# Redesigning an antibody Fv against a DUF2188 domain protein

Our target is a DUF2188 domain-containing protein from a Deltaproteobacteria bacterium: MPEIKARIFEGHKFMWDGKEYPDQEQALKALKAYQEQNFEAKLVEEEGIFHIYTRRLVKEVVVEGKS

Our starting Fv, numbered sequentially along each chain: VH: QVQLPESGPRLVKPSETLSLTCSVSGESINIEDLYWTWIRQHPGKGLEWIGNIYHNGKTDYSPSLKTRLTISIDTSKNQFYLRLNSATAADTAVYYCARGVASFESRSFIHYGMDVWGQGTTVTVSS VL: DIVMTQSPLSLPVTPGEPASISCRSSQSFVKKKKKGLPDWYLQKPGQSPQLLIYLTLLRASGVPDRFSGSGSGTYFTLKISRVEAEDVGVYYCMQSVNRTHTFGQGTKVEIK

In silico complex, binder last:
């Protein structure tokens, strides 16, 4: 049974998206979709099943006059 | 901004040891999901991977160079090193260091690319 | 050992036209549960290599969306939807298996 909640990657907390991907192609398509939606995503493979852990990227906002 | 300047002697005599240093600036070399790598490029040729070292000192070497190759790391100096024993003219190349991003889960190695490269240093092995 | 074979080795292009580079691995990764998901790198004239694509299909930070990667099994492709003059250089695919790395021999892209 996979860890349901969270893992640490590169010092940051990532959350499992709750899905099991039965093949690499489906997992990669999902990973790309997360990246396009401003998520960082990490792929983990165990026993031929793929899991994706995600983290929302913090968008840096630049405002005029802010120092 | 992470930078990876390579340094070391530009001329090495045959049978001597080729030794290079990669100095990492802008981040700590002791980060779990990063690895540090050496790549070389012979004159007019493509890229050849030499080996990796991880923050914990573990290494992976190209099979073709393994018997002559030592890669080491000094986290206190934020540097990693290449030593290639018994140099020959065939070792003449531009040598790059680079940073790789990888996830090391259990029995799985997921590679996210070598995203930062040094500028390269030319080493000539000649009498 | 994995051998990565690129085709073509030389690719003259006209700006504005599409371009495609293929990379074939000597081994299939589908049934061995290995992670042979290649990267693509560009080495512009006089420069160090730079990462373009990782995990077969994800663009590295700052890489224009005219670059795309695809493939599975033993056959992988880098496509440039509309070549620009700044895209000249040597393109390399690279495979990672069992913590080892293997570059293809390179594809030189240059303006006709």
């Amino acid at each position: 049974m996979p860890e349901i909640k969270a893992r640490i990657f590169e010092g940051h907390k990532f959350m499992w998206d709750g899905k099991e991907y039965p093949d690499q192609e489906q997992a990669l398509k999902a990973l790309k979709a997360y990246q396009e939606q401003n998520f960082e995503a990490k792929l983990v493979e165990e026993e031929g099943i793929f899991h994706i852990y995600t983290r929302r990227l913090v968008k840096e906002v630049v405002v005029e006059g802010k120092s | 901004q992470v930078q990876l300047p390579e340094s070391g002697p530009r001329l090495v005599k045959p049978s001597e040891t080729l030794s290079l240093t990669c100095s990492v600036s802008g981040e700590s070399i002791n980060i779990e999901d990063l690895y540090w790598t050496w790549i070389r490029q012979h004159p007019g040729k493509g890229l050849e991977w030499i080996g990796n070292i991880y923050h914990n000192g573990k290494t992976d070497y190209s099979p073709s160079l393994k018997t002559r190759l030592t890669i080491s790391i000094d986290t206190s100096k934020n540097q990693f090193y290449l030593r290639l024993n018994s140099a020959t003219a065939a070792d003449t190349a531009v040598y790059y260091c680079a940073r790789g991003v990888a996830s090391f889960e259990s029995r799985s190695f997921i590679h996210y690319g070598m995203d930062v490269w040094g500028q390269g240093t030319t080493v000539t092995v000649s009498s | 050992d994995i051998v990565m074979t690129q085709s073509p080795l030389s690719l003259p292009v006209t700006p504005g036209e599409p371009a495609s580079i293929s990379c074939r691995s000597s081994q299939s990764f589908v049934k061995k549960k290995k992670k042979g998901l290649p990267d693509w790198y560009l080495q512009k004239p006089g420069q160090s290599p730079q990462l373009l694509i990782y995990l077969t299909l994800l663009r590295a930070s700052g890489v224009p969306d005219r670059f795309s990667g695809s493939g599975s099994g033993t056959y992988f492709t880098l496509k440039i939807s509309r070549v620009e003059a700044e895209d000249v250089g040597v393109y390399y695919c690279m495979q990672s298996v069992n913590r080892t790395h293997t570059f293809g021999q390179g594809t030189k892209v240059e303006i006709k």

Every structure and binding effect you'll meet here is computed, and none has been tested in the lab.

## Heavy p.Glu105Ser

If we apply heavy p.Glu105Ser, binding is predicted to go up. The starting design has no reliable pose, but now this CDR-H3 serine hydrogen-bonds to the backbone of target Glu45. That strand also carries Glu46, so removing a negative charge plausibly eases the approach. This candidate becomes the incumbent, our best so far.

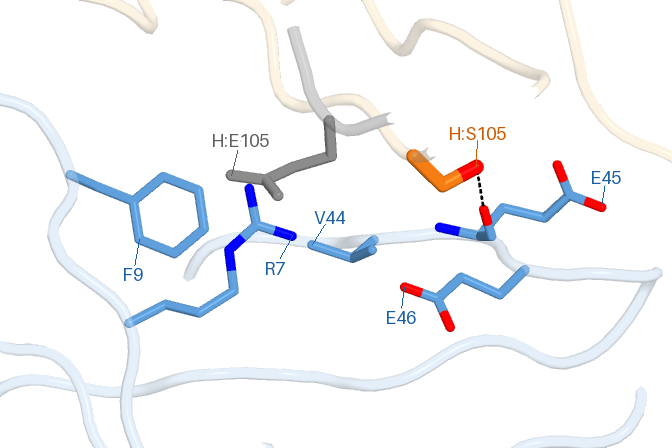
Heavy p.Glu105Ser, with the old side chain gray, the new one orange, and target Arg7, Phe9, Val44, Glu45 and Glu46 blue. The close-ups each come from a single predicted structure, whose polar contacts are dashed; the text follows the consensus of the predictions, so the two can differ.

## Heavy p.Tyr112His

We change the binder with heavy p.Tyr112His, and the predicted outcome is a large improvement. Both CDR-H3 rings rest against target Lys42 and Leu43 and hydrogen-bond to the Leu43 backbone, so look at the neighbors. Heavy Ser103 gains packing on target Val44, and heavy Ser108 and Ile110 on Glu45, while the light chain loses hydrogen bonds to target Gln24 and Gln35. Perhaps the smaller ring lets the loop settle closer. We keep it.

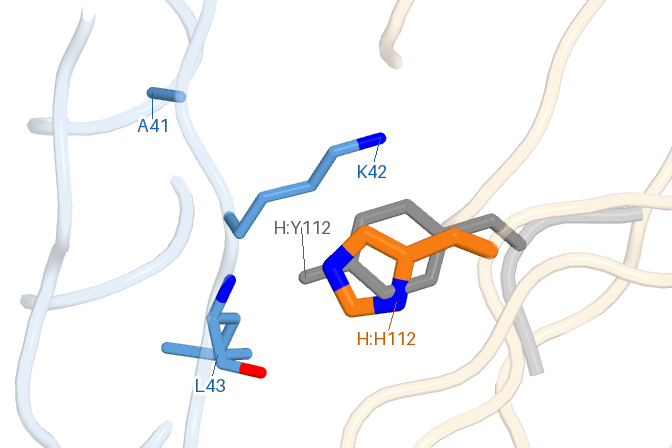
Heavy p.Tyr112His beside target Ala41, Lys42 and Leu43.

## Light p.Leu55Asp

According to the model, light p.Leu55Asp sharply decreases binding. This CDR-L2 leucine only grazes Leu28 and Leu31 on the target helix, yet with aspartate there is no dependable pose. Burying a charge beside those leucines is probably costly. The incumbent stays.

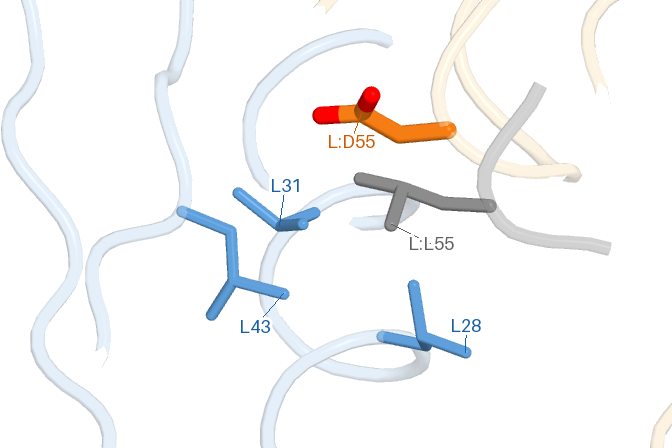
Light p.Leu55Asp near target Leu28, Leu31 and Leu43.

## Heavy p.Ser105Pro / light p.Leu58Ala

Apply heavy p.Ser105Pro / light p.Leu58Ala, and predicted binding falls steeply. Proline lies against target Arg7 and Val44 but cannot donate serine's hydrogen bond, and heavy Phe104 loses its backbone bond to Arg7. In CDR-L2, leucine covers target Leu31, Lys32 and Gln35, whereas alanine just brushes Leu31 and Gln35. Light Tyr54 regains its bond to Gln35, evidently too little compensation. Either change could be responsible, and we drop both.

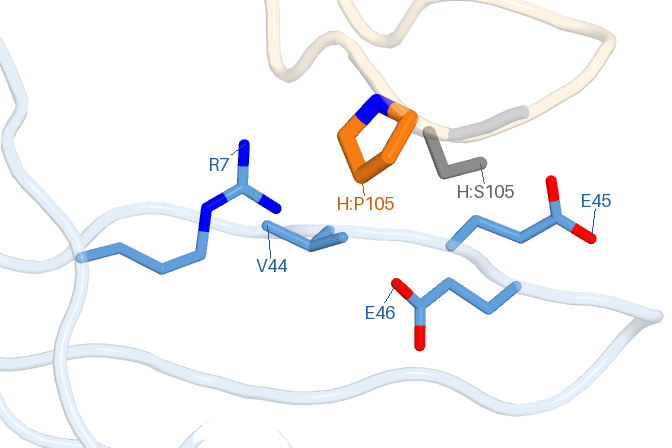
Heavy p.Ser105Pro among target Arg7, Val44, Glu45 and Glu46.

## Light p.Leu37Tyr

We make light p.Leu37Tyr, and the computed outcome is essentially no change. In CDR-L1, tyrosine retains leucine's packing on target Gln24 and Leu28 and adds a hydrogen bond to Gln24. But heavy Ser108 and light Leu57 lose packing on target Glu45 and Lys32, respectively, which may cancel the gain. Leucine stays.

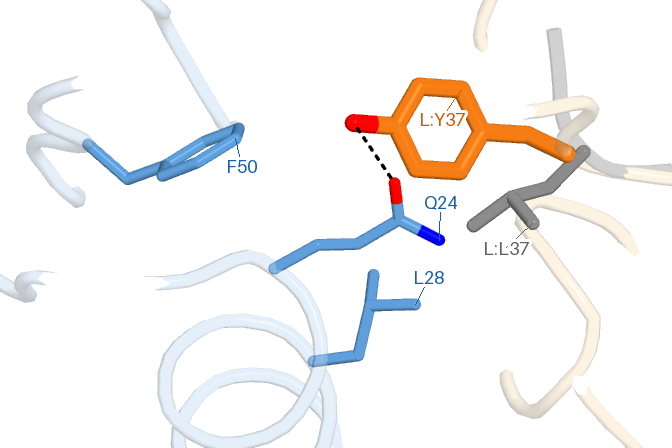
Light p.Leu37Tyr with target Gln24, Leu28 and Phe50.

## Light p.Lys34Arg / p.Leu58Met

In the model, light p.Lys34Arg / p.Leu58Met increases binding. The CDR-L1 lysine has no lasting contact, while arginine forms a salt bridge with target Glu45, although heavy Ser108 stops packing there. Methionine, long and flexible, covers the same three helix residues as leucine. The salt bridge is the tempting explanation, but we can't separate the changes. Together they give us a new incumbent.

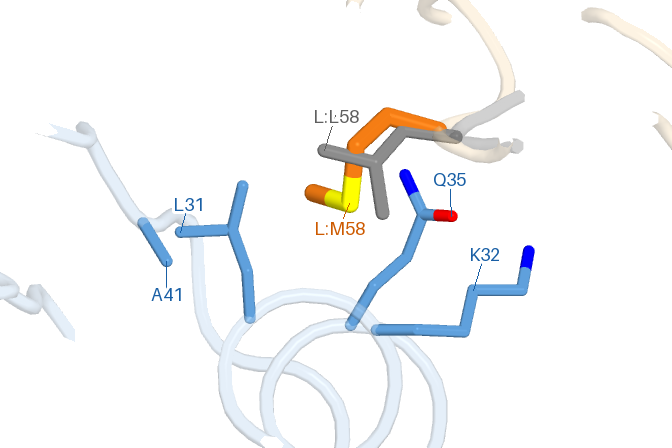
Light p.Leu58Met beside target Leu31, Lys32, Gln35 and Ala41.

## Heavy p.Ser106Gly / light p.Leu57Phe

If we apply heavy p.Ser106Gly / light p.Leu57Phe, binding is expected to go down. Neither residue at heavy 106 holds a target contact. Phenylalanine keeps leucine's contact with target Leu28 and its backbone bond to Lys32, but no longer packs on that lysine. Heavy Ser108 recovers its packing on target Glu45, while heavy Ser105 loses its bond there. Glycine may loosen CDR-H3, or the ring may fit the helix poorly. We keep neither.

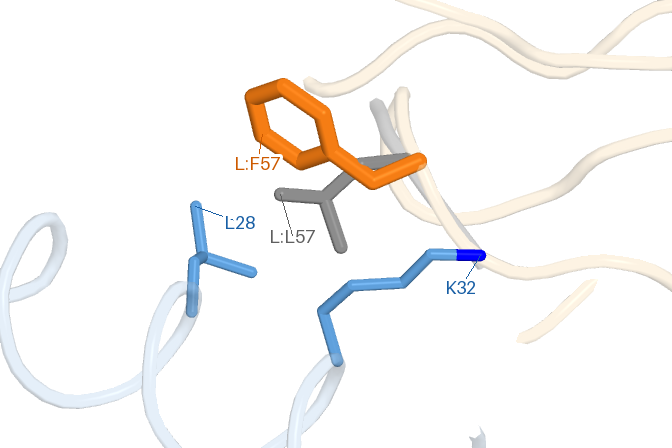
Light p.Leu57Phe against target Leu28 and Lys32.

## Heavy p.Arg107Thr / light p.Lys32Asn

The change is heavy p.Arg107Thr / light p.Lys32Asn, and the predicted outcome is about even. Threonine packs on target Glu47 and bonds to its backbone, where arginine holds no contact. Next door, heavy Ser108 trades its bond to the target Glu45 backbone for packing, so the gain may be offset. Light 32 stays unengaged either way. The incumbent stands.

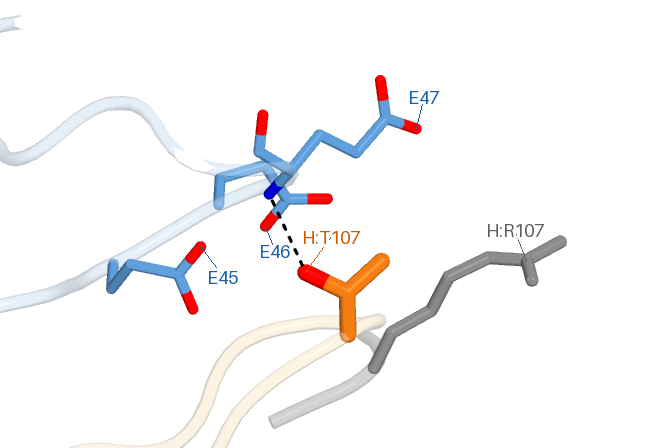
Heavy p.Arg107Thr near target Glu45, Glu46 and Glu47.

## Heavy p.Asp115Asn

According to the model, heavy p.Asp115Asn leaves binding largely unaffected. This CDR-H3 aspartate sits close to another negative charge, target Glu10, and asparagine turns that encounter into a hydrogen bond. You might expect a benefit, and the contacts don't tell us why none appears. Aspartate remains.

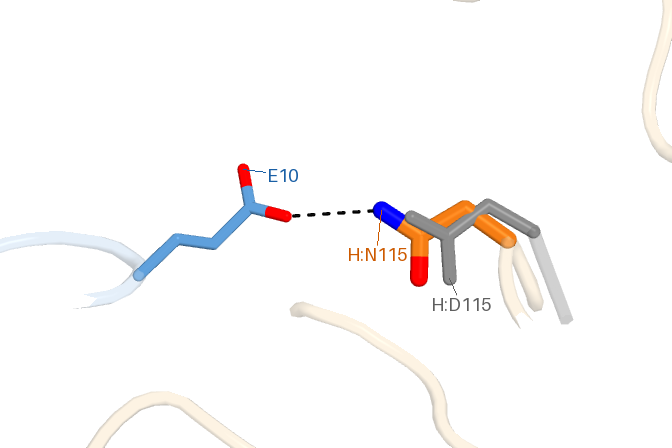
Heavy p.Asp115Asn next to target Glu10.

## Heavy p.Arg99Phe / light p.Leu55Ala

Apply heavy p.Arg99Phe / light p.Leu55Ala, and predicted binding plunges. The CDR-H3 arginine makes a salt bridge with target Glu10, which phenylalanine cannot do, and the leucine skims target Leu28, Leu31 and Leu43. With both replaced, no reliable pose emerges. This second setback involving light 55 suggests its nonpolar bulk matters, though the missing salt bridge could suffice. We discard the pair.

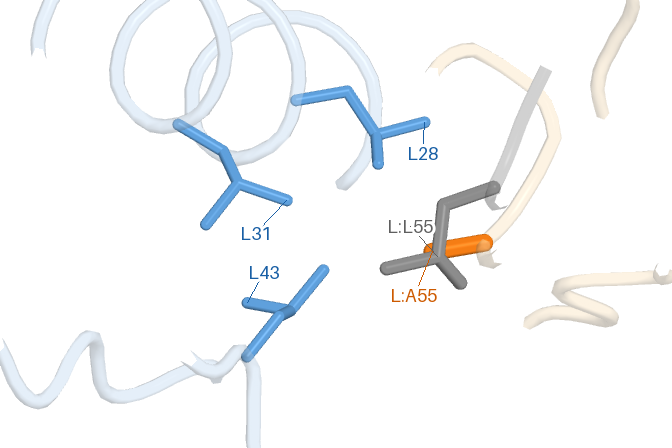
Light p.Leu55Ala near target Leu28, Leu31 and Leu43.

## Light p.Lys33Gly

We introduce light p.Lys33Gly, and the modeled outcome is no real change. The CDR-L1 lysine has no persistent partner, and glycine only brushes target Gln24 and Phe50, so little seems gained or lost. We stay with the incumbent.

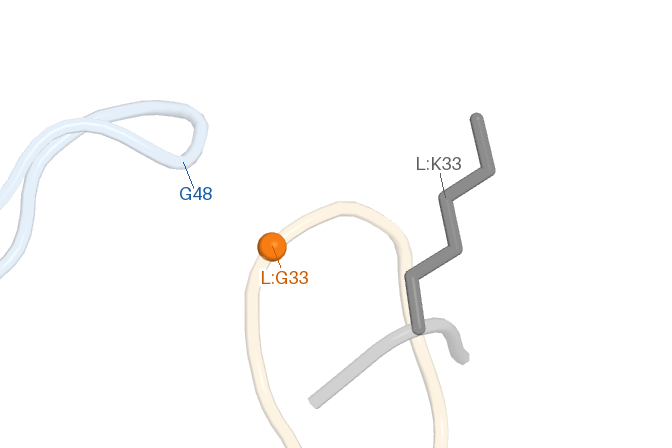
Light p.Lys33Gly near target Gly48, with the old binder overlaid on the new pose.

## Heavy p.Ser106Tyr / p.His112Ile

The model says heavy p.Ser106Tyr / p.His112Ile greatly decreases binding. Serine has no steady contact to lose, but histidine lies on target Lys42 and Leu43, and the candidate has no trustworthy pose. Unlike histidine or the original tyrosine, isoleucine has no side-chain donor for the Leu43 backbone. That may be the cause, though a bulky ring at 106 could also disturb the loop. Neither change survives.

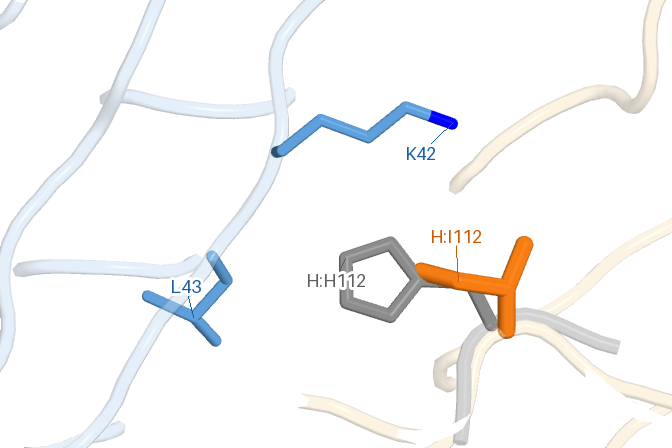
Heavy p.His112Ile beside target Lys42 and Leu43.

## Heavy p.Glu32Arg

If we apply heavy p.Glu32Arg, binding is predicted to stay flat. The CDR-H1 glutamate has no stable contact, and arginine brings a positive charge near target Arg7. Perhaps solvent screens the repulsion. Glutamate stays.

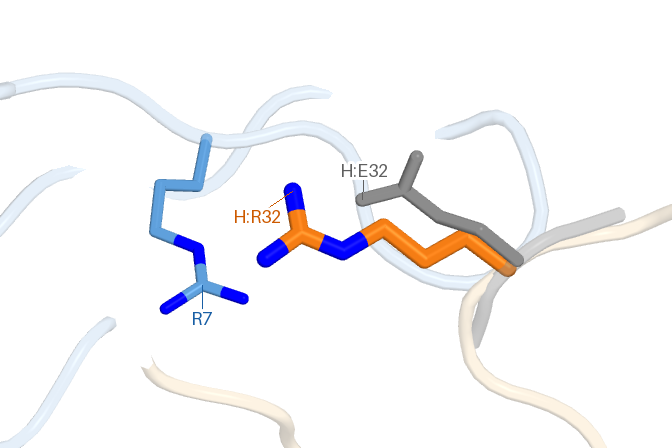
Heavy p.Glu32Arg near target Arg7.

## Heavy p.Ile31Leu

We make heavy p.Ile31Leu, and the computed outcome is much the same binding. Neither isomer engages the target steadily from CDR-H1, which probably explains it. The incumbent holds.

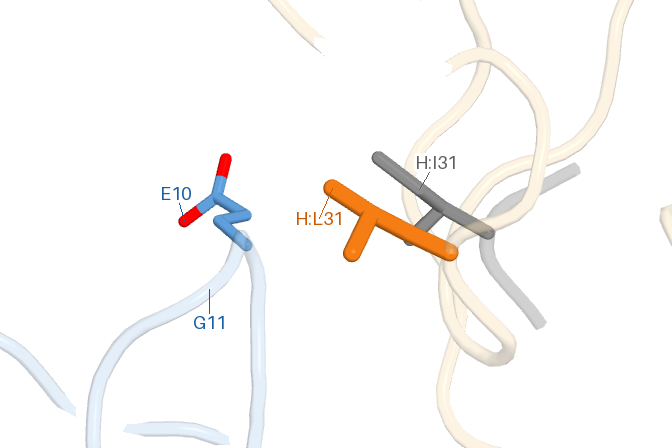
Heavy p.Ile31Leu with target Glu10 and Gly11.

## Heavy p.His55Asn

According to the model, heavy p.His55Asn leaves binding about where it is. In CDR-H2, neither histidine nor asparagine finds a lasting target partner, so we retain histidine.

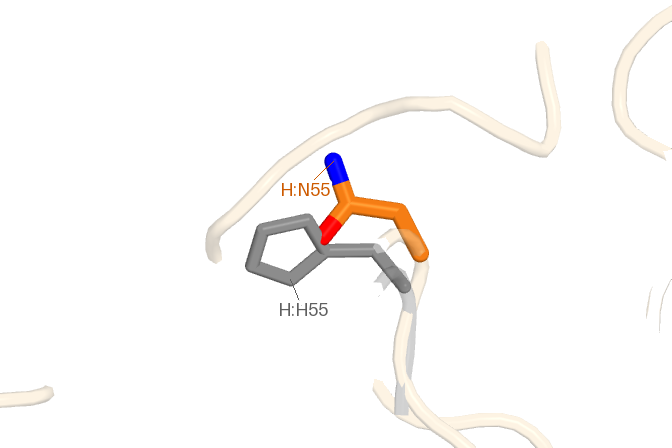
Heavy p.His55Asn, with no target residue close enough to draw.

## What this target wants

Our best design combines heavy p.Glu105Ser / p.Tyr112His with light p.Lys34Arg / p.Leu58Met. It has a confidently modeled interface and far better predicted binding than the start.

Here is its sequence: VH: QVQLPESGPRLVKPSETLSLTCSVSGESINIEDLYWTWIRQHPGKGLEWIGNIYHNGKTDYSPSLKTRLTISIDTSKNQFYLRLNSATAADTAVYYCARGVASFSSRSFIHHGMDVWGQGTTVTVSS VL: DIVMTQSPLSLPVTPGEPASISCRSSQSFVKKKRKGLPDWYLQKPGQSPQLLIYLTLMRASGVPDRFSGSGSGTYFTLKISRVEAEDVGVYYCMQSVNRTHTFGQGTKVEIK

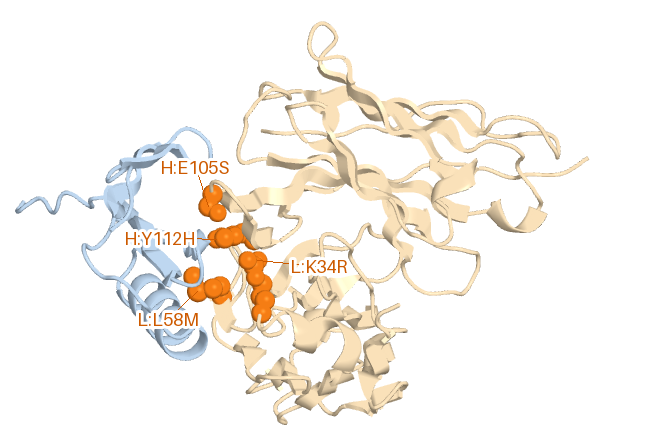
The final complex, with the target pale blue, the binder pale orange, and side chains that differ from the start as orange spheres.

So what do the predictions favor? Along the target strand from Lys42 to Glu45, they favor small or compact hydrogen-bond donors in CDR-H3: heavy Ser103, Ser105, Ser108 and His112. Heavy Ile110 adds nonpolar packing, and the backbone of heavy Phe104 holds target Arg7. The best design also meets two target acids with arginines, heavy Arg99 at Glu10 and light Arg34 at Glu45.

Against the target helix, the predictions favor aliphatic or flexible nonpolar side chains: light Leu37, Leu55, Leu57 and Met58, with tyrosine tolerated at 37.

They argue against acids at heavy 105 and light 55. With less certainty, since these changes come in pairs, avoid shrinking the helix contacts, placing a ring at light 57, or removing the polar groups at heavy 99, 105 and 112. And an added hydrogen bond, by itself, is no promise of better predicted binding.